A helical minibinder against a Pseudochrobactrum thioredoxin family protein

The starting design is an 83-residue helical minibinder that lays its fourth and fifth helices against a thioredoxin family protein from Pseudochrobactrum. Every structure and binding effect described here is computed, and nothing has been measured.

Target sequence: MTHITRLNVDSFSGSMQNLQSAEGFAMIYFSATWCQPCKKMLPVFQKFVQEMAQSDIFFGEVDVAEAPTIVQSYGIRSVPSIAVFKHGQLIKIIAGEMSLARLKEQLPRSFLL

Starting binder sequence: GEEEEREAIKRRMSSLLSRRSPEVRDAVDDFIRENGLEDLSDLLDAILDGISLKDAVSMLEFNLEYGTIESFVSNLESIVRNQ

Predicted starting complex, target first:
Amino acid sequence: MTHITRLNVDSFSGSMQNLQSAEGFAMIYFSATWCQPCKKMLPVFQKFVQEMAQSDIFFGEVDVAEAPTIVQSYGIRSVPSIAVFKHGQLIKIIAGEMSLARLKEQLPRSFLL
Amino acid sequence: GEEEEREAIKRRMSSLLSRRSPEVRDAVDDFIRENGLEDLSDLLDAILDGISLKDAVSMLEFNLEYGTIESFVSNLESIVRNQ
């Protein structure tokens, strides 16, 4: 479970810029220490990341208390949320606790090739 | 001390809530009533019994500034009802 990078305000933009030149998919998990549903959704996200271990997808996580400018910039309105990026551009926010199967249904098919 | 820090945090939490829309304040009042609390101070104590002082301020700042009313109430339920 070492494929999820913890991000802060400083590292977030650099990571997005690096993805723009490649396949460019990223999933960023937004959470908070006070968020009880986040405790249930984290293993779902981790399981997905593990299943995609051979992919070129960038996986990150952000604590909303430590990154208010990111929260504001991308319109994160609840935790847990997963922001999905392509070429550094936000394409979807998946909000709420859900099963792994339902998470996969939210994603574009090209994402899951 | 610790009691003074807790009371200062409660005042900050109350200030954050007092600046919100009537819809948010109504949701808080409804939550207080529905959960058998007497007033706002009881709610704030229930929150601080469930999460740390730092987390309580962070939770309010996020939910009140960026969140939806539904997400906010859901978080209150999670924190208060697991006491």

Much of the interface surrounds W34, a loop tryptophan on the target. Binder residues I51, D55, M59, F62 and N75 rest against it, while binder S58 hydrogen bonds to it. D55 also hydrogen bonds to target T33, and F62 reaches across target V64, V71 and the loop from I76 to V79. One helical turn along, binder Y66 lies against target V71 and Q72 and makes a backbone hydrogen bond to target R77. Binder S78 touches target Q36. Each mutant below is built from and compared with the parent, meaning the best design so far.

The first mutant combines S21→P, S58→N, N63→Q and S78→A in the binder, and it is inferior by the score. Position 58 trades its hydrogen bond to target W34 for a touch on target A65, while the longer Q63 makes fuller contact with W34. A78 lets go of target Q36, binder F62 loses target V79, and position 21 stays clear of the interface. The lost hydrogen bond is a plausible cost, but the four replacements can't be judged separately.

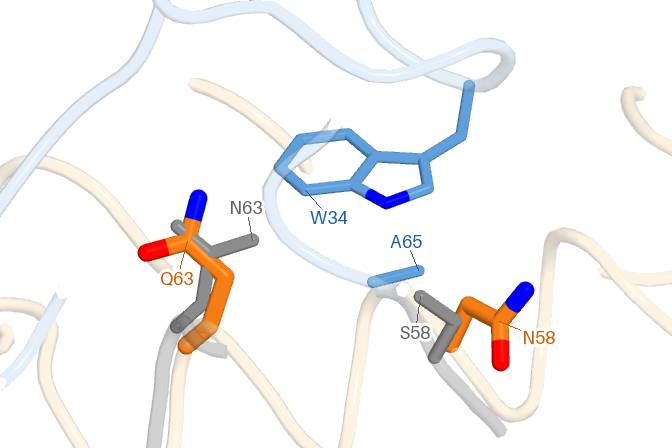
S58→N and N63→Q near target W34 and A65, with old side chains in gray, new ones in orange and target residues in blue. Each close-up shows one of several predicted models, with close polar atoms joined by dashes; the description keeps to bonds found in a majority of the models.

With N63→Q, Y66→F, S71→G and S78→A, the binder is less likely to bind, by the model. F66 keeps the tyrosine's contacts and adds target P68, and Q63 again leans on target W34. Meanwhile, G71 gives up a faint contact with target R77 and S78, and binder A78 only grazes target Q36. Glycine tends to loosen a helix, which may contribute.

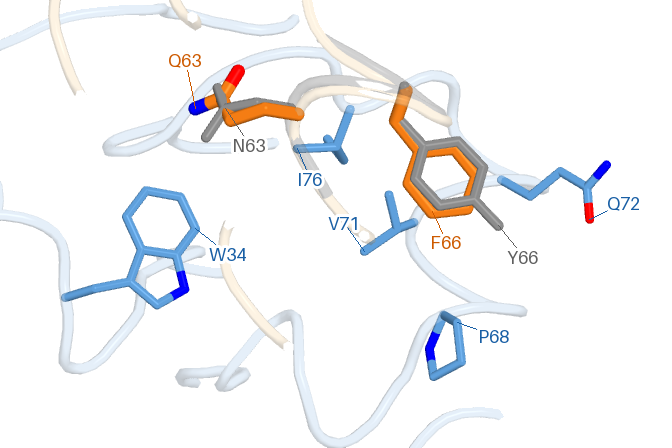
Y66→F and N63→Q beside target W34, P68, V71, Q72 and I76.

Combining E34→K, E38→K, M59→F and Y66→F leaves the design about level with the parent by the score. Both charge reversals are at binder positions with no lasting target contact. F59 sits on target W34 as the methionine does, and F66 again picks up target P68. The replacements could each be neutral or could cancel out, and the starting design remains the parent.

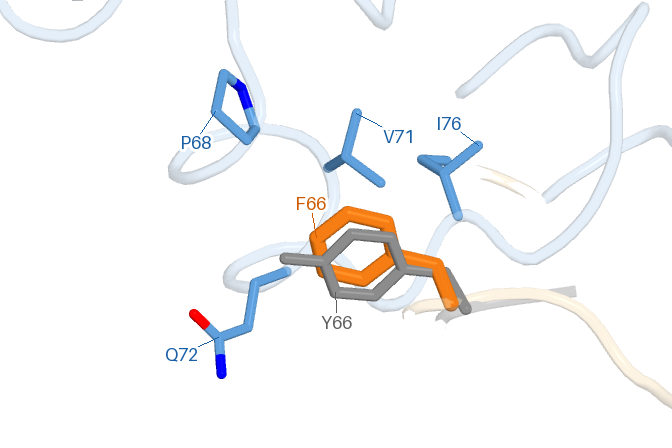
Y66→F with target P68, V71, Q72 and I76.

The single replacement L48→M makes the binder more likely to bind, by the model. This position in the third helix has no persistent contact with the target as either residue, so direct contacts don't explain the gain. The flexible methionine might change how the binder's helices settle together. This mutant becomes the parent, and M48 is carried forward.

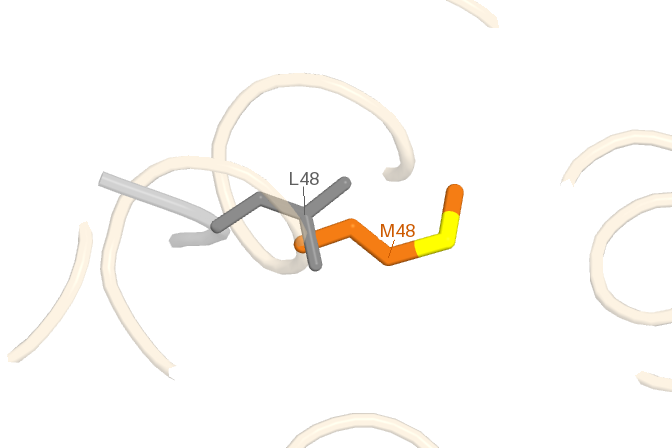
L48→M, with no target residue near enough to draw.

N75→Q, in the binder's fifth helix, is inferior by the score. The longer amide stays on target W34 and gains a hydrogen bond to the backbone of target V79. Elsewhere, binder I51 regains a W34 contact missing from the current parent, while binder T68 loses the contact it has there with target R77. Accommodating the extra length may shift the binder at more cost than the new bond repays.

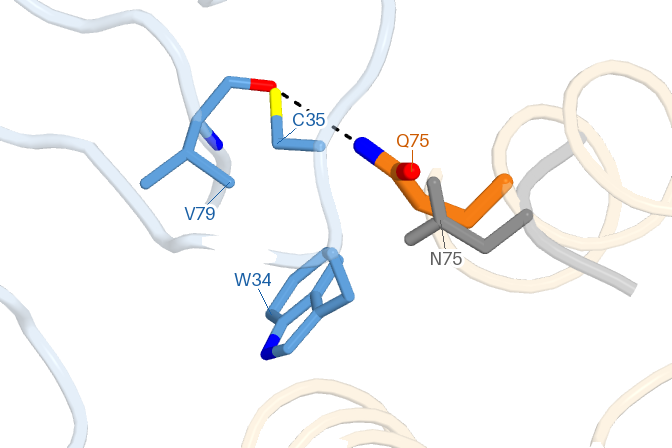
N75→Q among target W34, C35 and V79.

On its own, M59→F gives a mutant that is less likely to bind, by the model. The ring still meets target W34, and binder I51 comes back into contact with it too. However, binder S58 loses its hydrogen bond to W34, and binder T68 comes off target R77. A rigid ring may fit less easily here than methionine, although the earlier combination containing it shows no net cost.

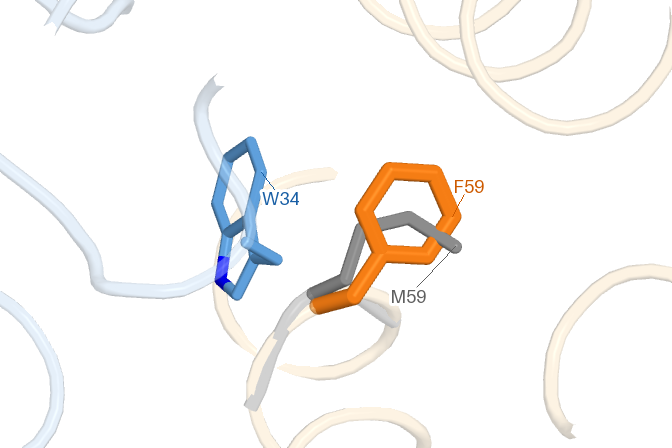
M59→F next to target W34.

L16→M, in the binder's first helix, comes out inferior by the score. Neither side chain holds a contact with the target, and the only contact change is that binder I51 touches target W34 again. That doesn't account for the decline.

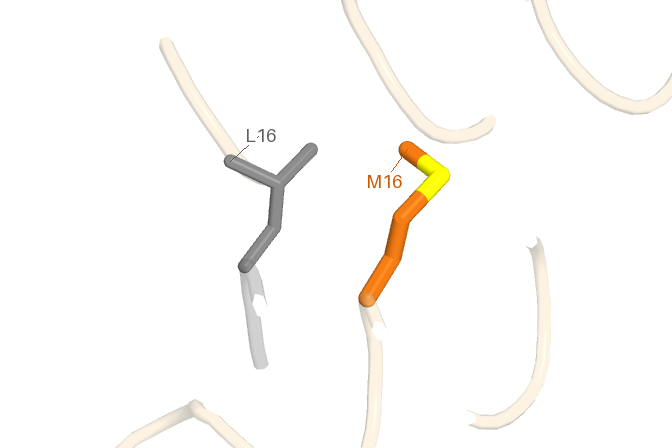
L16→M, where no target residue is close enough to appear.

Together, D55→S, F62→Q, Y66→E and N75→H make the binder far less likely to bind, by the model. There is no reliable bound arrangement from which to read new contacts. In the parent, these positions supply the hydrogen bond to target T33, much of the packing around target W34 and the aromatic cover over target V64 and V71. Putting polar and charged groups against that greasy surface is a likely problem, though no single replacement is isolated.

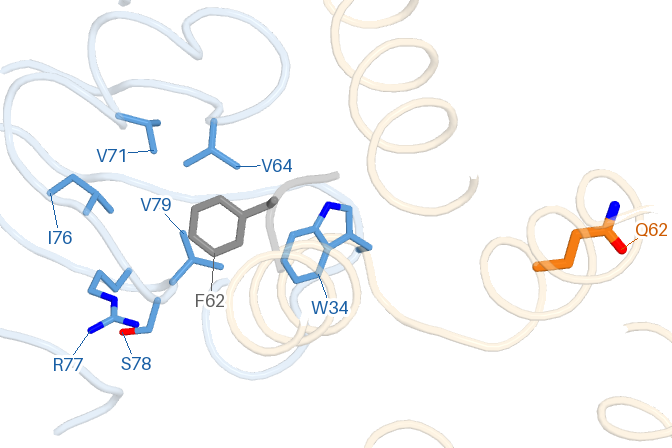
F62→Q laid onto the parent's pose, with target W34, V64, V71 and I76 through V79.

After N82→G, the design is about as likely to bind as before, by the model. The position is in the binder's C-terminal tail and engages the target in neither version, which fits the lack of change. The parent keeps N82.

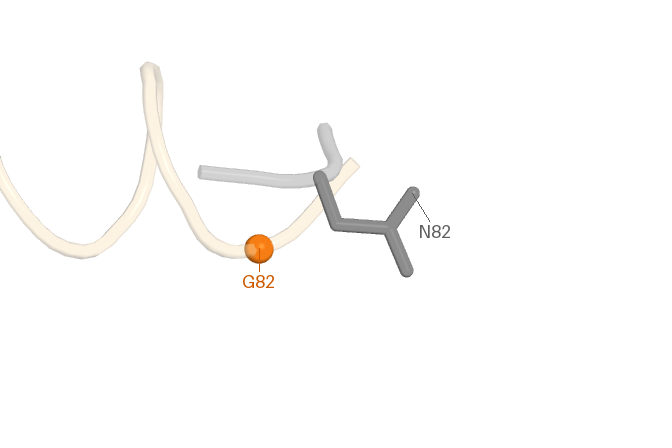
N82→G, with no target residue within drawing distance.

N75→R is far inferior by the score. Like glutamine, arginine lies against target W34 and hydrogen bonds to the backbone of target V79, so the contacts alone don't explain the drop. Both are longer than asparagine, which suggests limited room, and arginine also brings a charge that may be costly to bury.

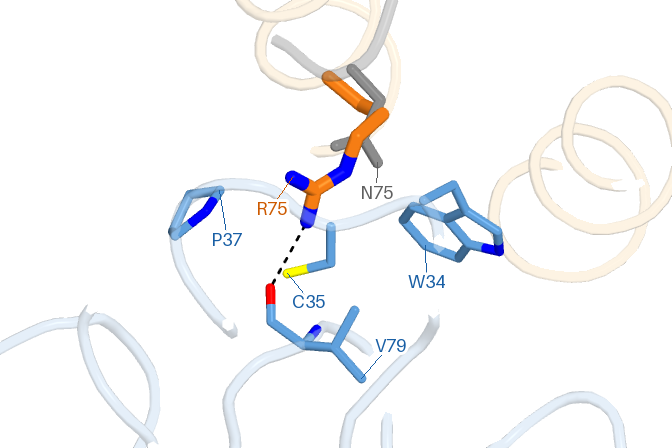
N75→R with target W34, C35, P37 and V79.

The M59→R mutant is far less likely to bind, by the model. The parent's methionine lays a nonpolar surface against target W34, whereas the arginine version can't be placed on the target with any certainty. Arginine can stack on tryptophan in other settings, but this spot appears to prefer an uncharged, pliable side chain.

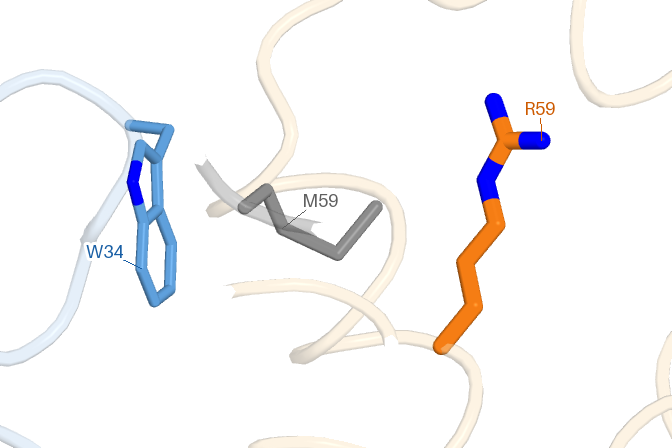
M59→R overlaid on the parent's pose beside target W34.

A mutant carrying S21→P, Y66→F, F72→L and S78→A is superior by the score. F66 retains target V71 and Q72 and the backbone hydrogen bond to target R77, which needs no tyrosine hydroxyl. It also adds target P68, a good nonpolar partner for a phenyl ring. Binder positions 21 and 72 have no sustained target contact before or after, and A78 sheds only a marginal touch on target Q36.

It is tempting to credit F66, but that replacement, like P21 and A78, also occurs in earlier mutants that bring no gain. Only L72 is new, and the background now includes M48, so the gain belongs to the combination. All four replacements join M48 in the new parent.

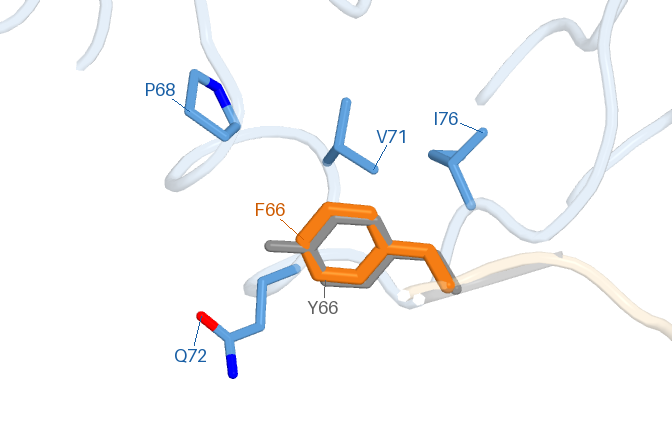
Y66→F facing target P68, V71, Q72 and I76.

Introducing S58→I, F66→Y, T68→Y and S71→K gives a design that is far inferior by the score. Its position on the target is too uncertain to interpret. In the parent, S58 hydrogen bonds to target W34, F66 touches target P68, and S71 skims target R77 and S78. Binder T68 both rests on R77 and pairs with it backbone to backbone. Isoleucine has no side-chain hydrogen bonding, and the larger residues at 68 and 71 may crowd the target loop.

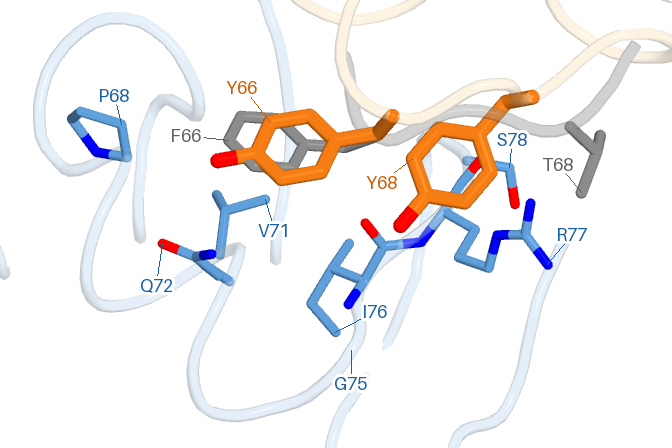
F66→Y and T68→Y placed on the parent's pose, with target P68, V71, Q72 and G75 through S78.

The set M59→F, N63→L, S71→Q and N75→L leaves the binder far less likely to bind, by the model. No dependable complex emerges. Three of these positions border target W34 in the parent, M59 and N75 closely and N63 only lightly, while S71 brushes the target loop at R77. Simply making the tryptophan's surroundings greasier seems to be no substitute for matching its shape, though the individual effects are unknown.

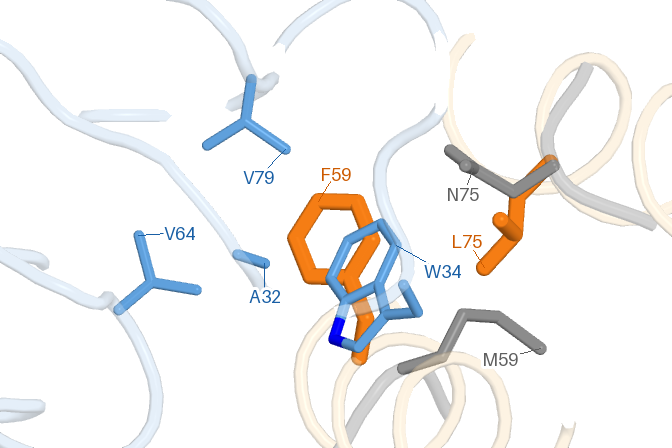
N75→L and M59→F superimposed on the parent's pose, near target A32, W34, V64 and V79.

With L40→E, N63→Q, E65→K and F66→Y, the mutant is far inferior by the score. Binder positions 40 and 65 remain off the target, and position 63 still only grazes target W34. Restoring tyrosine drops the contact with target P68, and binder T68 loses its backbone pairing with target R77, although binder D55 gains packing against target T33. Those losses may matter, and so may swapping a leucine for a charge within the binder's own fold.

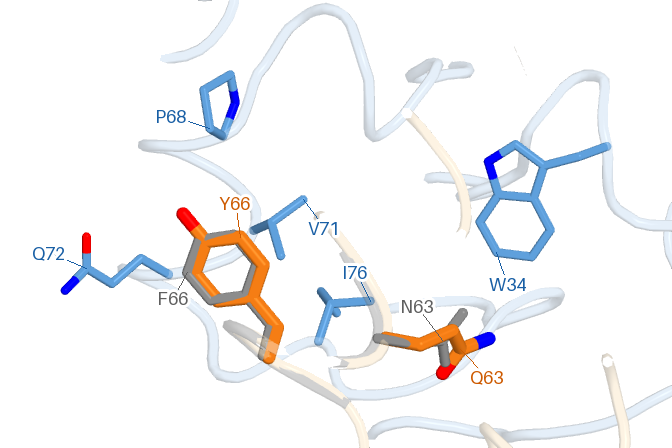
F66→Y and N63→Q alongside target W34, P68, V71, Q72 and I76.

I9→A, I47→L, G50→K and S71→G produce a binder that is much less likely to bind, by the model. The first three positions have no regular target contact in either form. G71 loses the serine's light touch on target R77 and S78, and nearby binder T68 loses both its packing and its backbone hydrogen bond with R77. Glycine may loosen this part of the binder, and both mutants containing G71 fare worse, but each has other replacements that could be responsible.

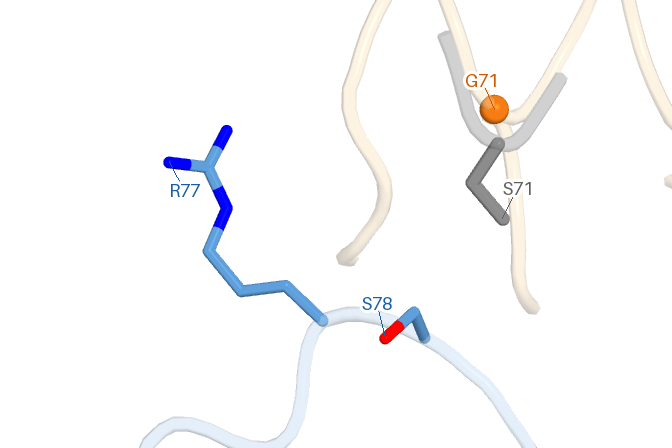
S71→G opposite target R77 and S78.

N75→Q, made this time in the current parent, is far inferior by the score. Here the glutamine holds no lasting target contact, losing target W34 without forming the earlier bond to target V79. Asparagine thus beats glutamine in two backgrounds, consistent with a site that suits the shorter amide.

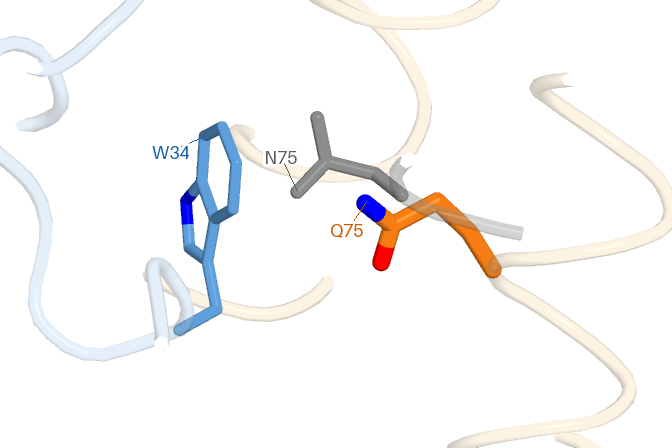
N75→Q close to target W34.

The best design overall is the starting binder with S21→P, L48→M, Y66→F, F72→L and S78→A. It is far more likely to bind than the start, by the model, and its interface is predicted with confidence.

Final binder sequence: GEEEEREAIKRRMSSLLSRRPPEVRDAVDDFIRENGLEDLSDLLDAIMDGISLKDAVSMLEFNLEFGTIESLVSNLEAIVRNQ

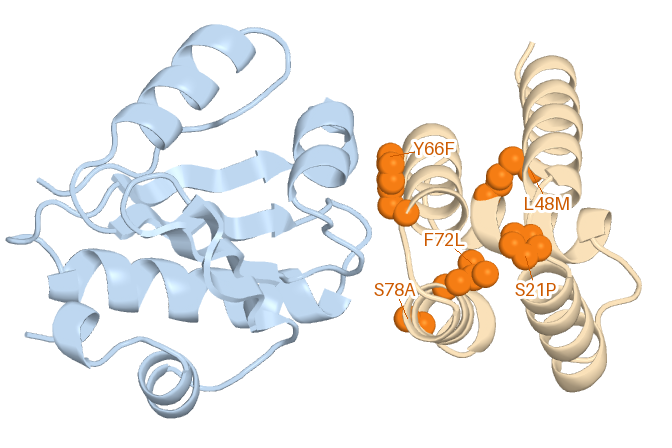
The whole final complex, with the target in pale blue, the binder in pale orange and side chains that differ from the start as orange spheres.

The predictions favor a binder that fits closely around target W34 and covers the nonpolar patch beside it. Around the tryptophan, single replacements support a flexible, nonpolar methionine at binder position 59 and a short, neutral asparagine at 75. Small polar residues, D55 and S58, supply hydrogen bonds to target T33 and W34. On the patch, the favored design uses aromatic rings, with F62 bridging target W34, V64, V71 and the loop from I76, and F66 covering target P68, V71 and Q72. Binder T68 pairs with the backbone of target R77, with a small serine nearby at 71. Apart from 59 and 75, these positions are only ever replaced in groups, so their preferences are less certain.

The predictions disfavor longer side chains at binder position 75 and arginine or, less strongly, phenylalanine at 59. They also disfavor combinations that replace the two aromatic rings with polar groups, put glycine or bulk at 71, or pull T68 off the target loop. An added hydrogen bond is no assurance of better predicted binding, and positions away from the interface deserve attention, since the same leucine-to-methionine replacement helps at 48 and hurts at 16.